Client: The target is a GvpL/GvpF family gas vesicle protein from Propionibacteriales: MSDVLVHVYGAIPASARLPGGLTGRLGRPIRLVGDDRLAVLVSDVDDDSRVRREDLLVHAHLLETVAEETTVIPTRFGVLVPDDDTVRREFLAHQRDHLLALLEAFDGCVQLTVHATYDEEEALREVLRRDPGLAAARESVDLSDTAAQLRLGEAVSRALTSLRETAADLVVDRLRPHALATSLNEVRGAFDVVSVALLVRRDDRAGLDAVVGDLKRQLSGQISVRYVGPQPPYAFLDHVVTGERSWA

The starting minibinder is: MKDPFYFPPDDLDLEEEVFEKYLKKKNGSEEQKKEVIIYFTYLRLFQKFVELDGDISNIPGNIDEEEFKKKFPEIYDIFQDEDFYELKKEALKN

Consultant: All structures and effects on binding here are computed, and none is measured.

Client: What happens with V to I at position 50 and K to R at position 71 of the binder?

Consultant: Predicted affinity is essentially unchanged, so the starting design remains the parent sequence. In helix 2, V50 only grazes the target, whereas I50 packs against its R138 and L143 and makes a backbone hydrogen bond with R138. In helix 3, R71 preserves the salt bridge to target E154. Small gains and losses may cancel.

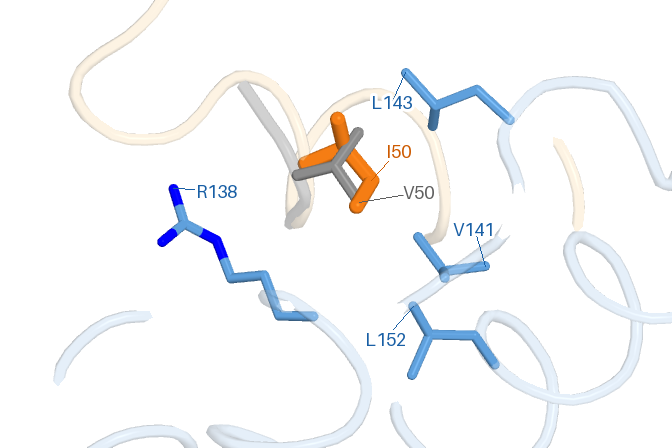
V to I at position 50 beside target R138, V141, L143 and L152, with the old side chain gray, the new orange and target residues blue. Each close-up shows one of several predicted models, with close polar atoms joined by dashes; the description keeps to bonds found in a majority of the models.

Client: And L to K at position 14 with N to E at position 62?

Consultant: Predicted affinity holds steady, and the parent sequence stays. Position 14, in helix 1, has no lasting target contact either way, and loop residue 62 only brushes target S144 and D145.

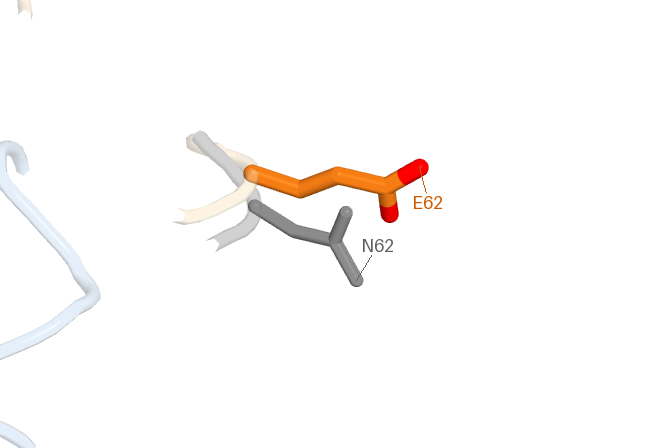
N to E at position 62, with no target residue near enough to draw.

Client: What about F to L at position 46 and K to E at position 71?

Consultant: This mutant has much lower predicted affinity and is dropped. It cannot be placed reliably, so only the old contacts offer clues. F46, in helix 2, lies against target V141, L143, Q149 and L152, a patch leucine may underfill. E71 would put a negative charge near target E154. Either could be responsible.

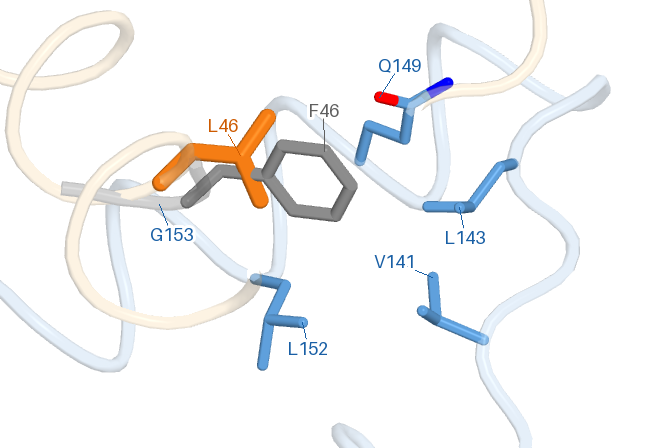
F to L at position 46, with target V141, L143, Q149, L152 and G153.

Client: How about E to V at position 51 and D to N at position 53?

Consultant: Predicted affinity is far lower, so neither is kept. Both sit in helix 2. Residue 51 hardly reaches target R138 either way, but the salt bridge from D53 to target R125 becomes a neutral hydrogen bond. Removing two acids near these arginines plausibly weakens attraction.

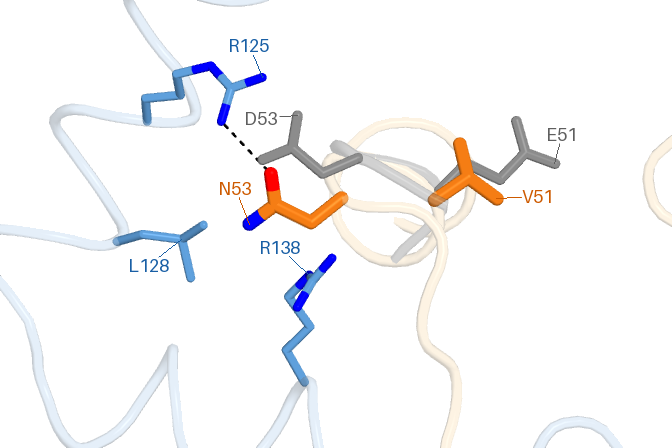
D to N at position 53 and E to V at position 51, with target R125, L128 and R138.

Client: What comes of P to G at position 60 and F to L at position 68?

Consultant: Predicted affinity is higher, and this becomes the parent sequence. P60 only skims target S144, whereas G60 hydrogen-bonds backbone to backbone with target L143 and also bonds to Q149. Binder N62 gains backbone pairing with target S144 and T146. Glycine offers flexibility and the backbone NH that proline lacks, probably helping the two loops meet. Meanwhile L68, in helix 3, gives up the packing of F68 on target T146 and L150; its separate effect is unknown.

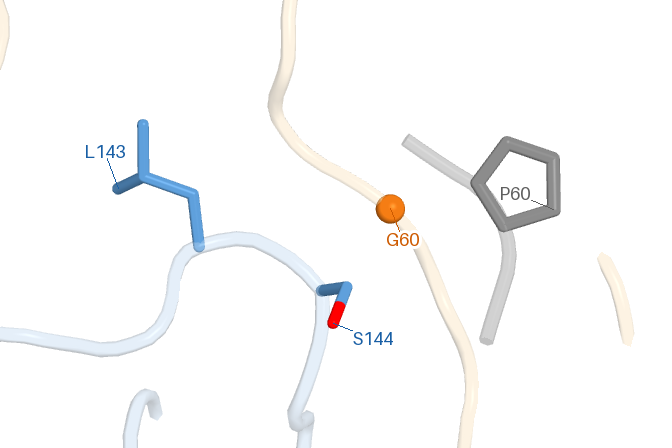
P to G at position 60 near target L143 and S144, with the old binder overlaid on the new pose.

Client: And Y to L at position 42 with G to D at position 60?

Consultant: The pair gives lower predicted affinity and is set aside. Y42, in helix 2, spans target G153, E154 and S157, while leucine reaches only E154. D60 retains the loop's hydrogen bonds, so losing the broad ring seems the likelier cause.

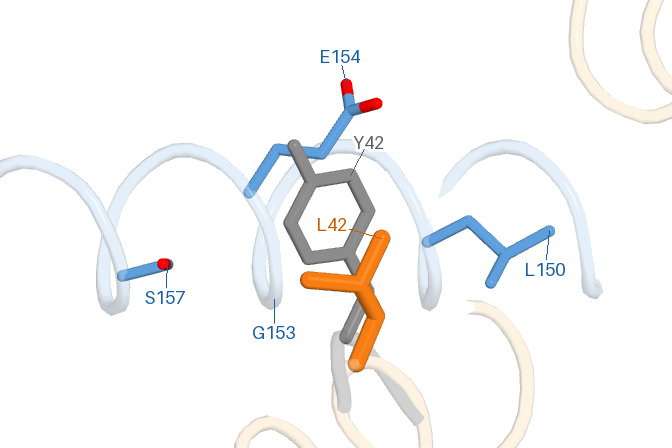
Y to L at position 42, with target L150, G153, E154 and S157.

Client: What about F to Y at position 46 and N to W at position 58?

Consultant: There is no real change in predicted affinity, or any in the parent sequence. Y46 keeps target V141 and Q149 but loses L143 and L152. In the loop, W58 packs on that L143, which N58 scarcely reached, while binder I59 and G60 let go of it. This looks like an even trade.

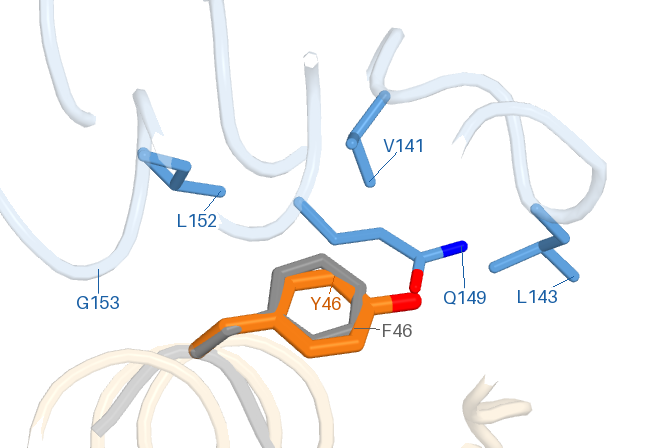
F to Y at position 46, with target V141, L143, Q149, L152 and G153.

Client: How do Y to N at position 42 and L to I at position 43 fare?

Consultant: Predicted affinity is much lower, and both are discarded. I43, in helix 2, still meets target L150, but N42 loses target S157, and binder N62 loses its backbone pairing. Position 42 may again miss its ring, though the branched isoleucine could also strain the helix.

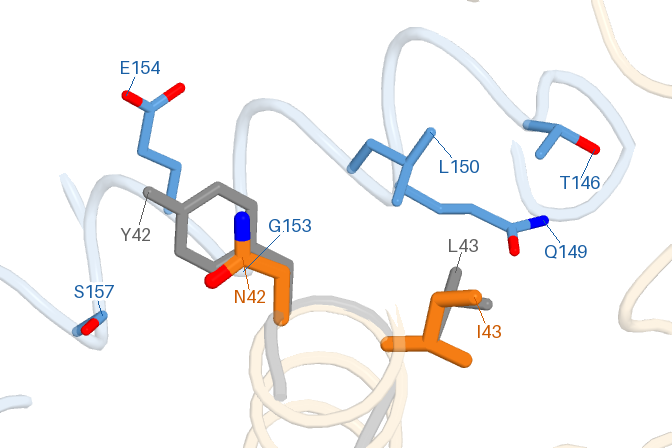
Y to N at position 42 and L to I at position 43, with target T146, Q149, L150, G153, E154 and S157.

Client: And K to Y at position 48 with G to Y at position 60?

Consultant: Predicted affinity stays level, leaving the parent sequence in place. Y48, in helix 2, forfeits the salt bridge to target E120, and Y60 loses the hydrogen bonds to target L143 and Q149. A new salt bridge between binder D53 and target R138 may compensate, but the contacts do not fully explain this tolerance.

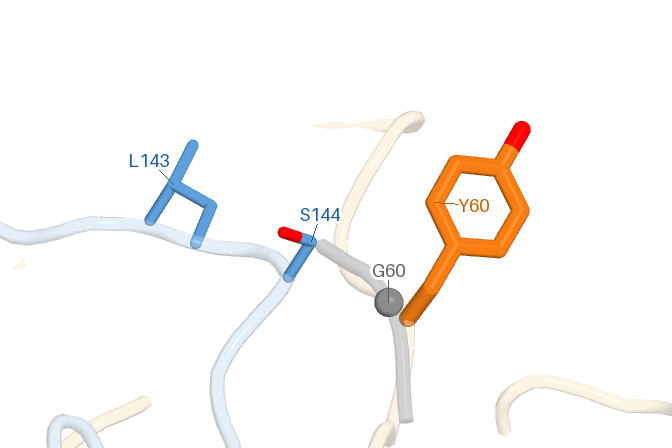
G to Y at position 60, beside target L143 and S144.

Client: What about Y to A at position 39 and I to A at position 63?

Consultant: The mutant is dropped, with far lower predicted affinity. Y39, in helix 2, rests on target L150, and loop residue I63 on target T146. Alanine is too short to maintain either contact, and these bulky residues might also support the binder's fold.

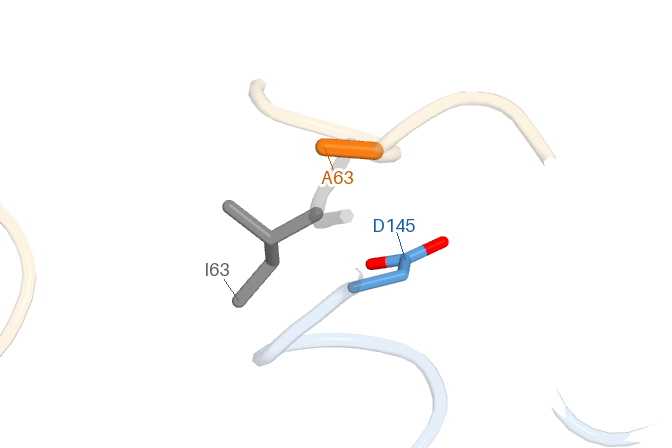
I to A at position 63 near target D145, with the old binder overlaid on the new pose.

Client: How about F to K at position 49 and V to W at position 50?

Consultant: Predicted affinity is sharply lower, so the parent sequence stands. No dependable pose emerges. F49, in helix 2, occupies a mostly hydrophobic pocket of target L124, L128, L134, R138, L152 and V156. Lysine would bury a positive charge beside that arginine, and tryptophan next door may be too bulky.

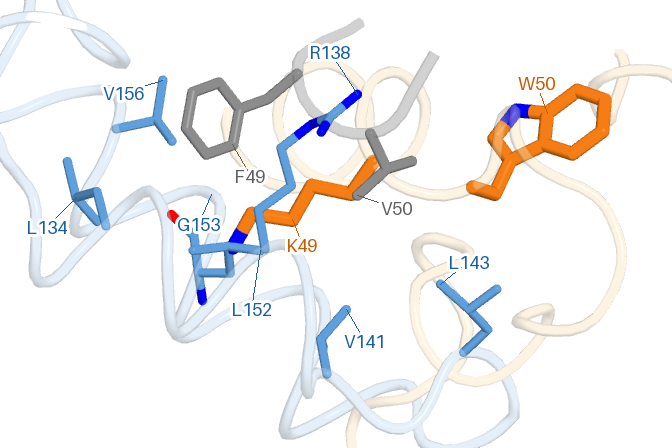
F to K at position 49 and V to W at position 50, overlaid on the parent's pose, with target L134, R138, V141, L143, L152, G153 and V156.

Client: And E to A at position 51 with E to L at position 67?

Consultant: Predicted affinity is about the same, and neither is carried forward. Residue 51 remains peripheral, which hints that D53 mattered more in the earlier pair. In helix 3, L67 keeps contact with target A147 and exchanges a salt bridge to R151 for packing on L150.

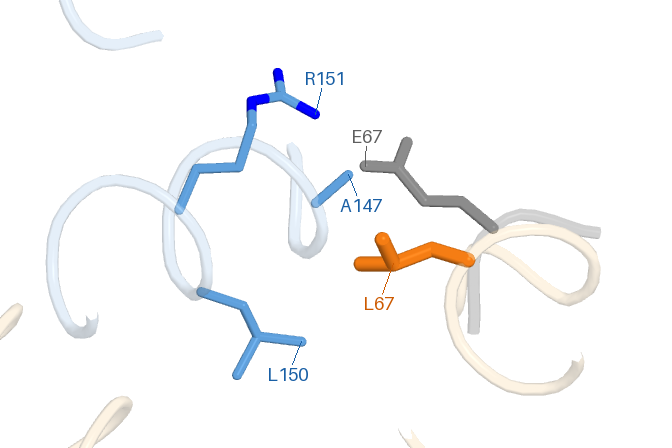
E to L at position 67, with target A147, L150 and R151.

Client: What follows from K to R at position 48 and F to L at position 72?

Consultant: Lower predicted affinity rules this mutant out. R48 preserves the salt bridge to target E120, but L72, in a loop, lacks the phenylalanine's contact with target L150. That loss is a plausible cause, although binder L45 and L52 also shed some packing.

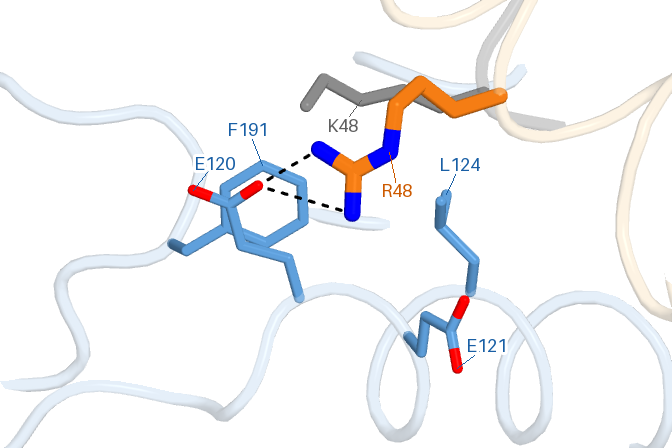
K to R at position 48, with target E120, E121, L124 and F191.

Client: What about Y to H at position 39 and L to Y at position 45?

Consultant: Predicted affinity is far lower, and the pair is dropped. The mutant has no convincing placement. L45, in helix 2, nestles among target V156, S157, L160, A190 and F191, where tyrosine may not fit. Histidine would also offer target L150 a smaller, more polar partner.

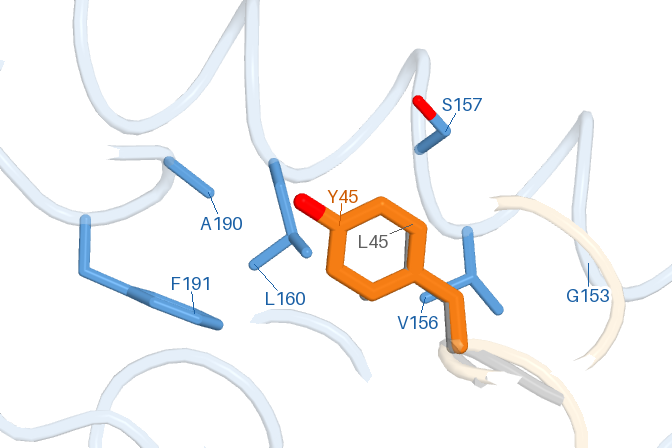
L to Y at position 45, with target G153, V156, S157, L160, A190 and F191.

Client: And F to M at position 49 with K to R at position 71?

Consultant: Predicted affinity is higher, making this the parent sequence. M49 keeps target L124, L128, R138 and V156 while releasing L134 and L152, and binder V50 now packs on target L143. Flexible, nonpolar methionine may let the helix settle better. R71 forms a salt bridge with target E154, which K71 only grazed in the parent, despite the nearby positive charge of target R151. An earlier mutant with R71 showed no gain, but its background differed, so the credit cannot be divided.

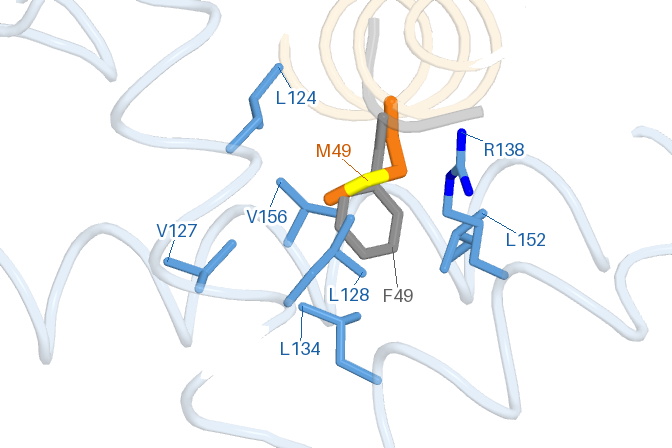
F to M at position 49, with target L124, V127, L128, L134, R138, L152 and V156.

Client: Which design is best overall?

Consultant: That last mutant, carrying M49, G60, L68 and R71. Its modelled interface is confident, and its predicted affinity is much higher than at the start: MKDPFYFPPDDLDLEEEVFEKYLKKKNGSEEQKKEVIIYFTYLRLFQKMVELDGDISNIGGNIDEEELKKRFPEIYDIFQDEDFYELKKEALKN

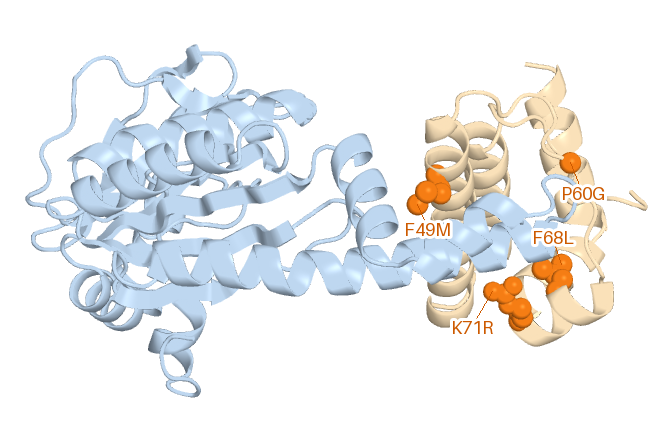
The final complex, with the target pale blue, the binder pale orange and side chains that differ from the start as orange spheres.

Client: What does this target want from a binder?

Consultant: The predictions favor a hydrophobic face on binder helix 2: leucine at 45, aromatic rings at 42 and 46, and a nonpolar residue such as methionine at 49. They favor covering target L150 with binder Y39, L43 and F72, and a loop able to pair with the target backbone around L143 to T146, supported by binder I63. Glycine suits position 60, though it is not essential. At the edges, they favor an acid at 53 near the target's arginines and a positive residue at 71 facing its E154.

Since replacements come in pairs, the cautions are inferences: avoid shrinking 39, 42, 46, 63 or 72, crowding 45 or 50, charging 49, neutralizing 53 or making 71 acidic.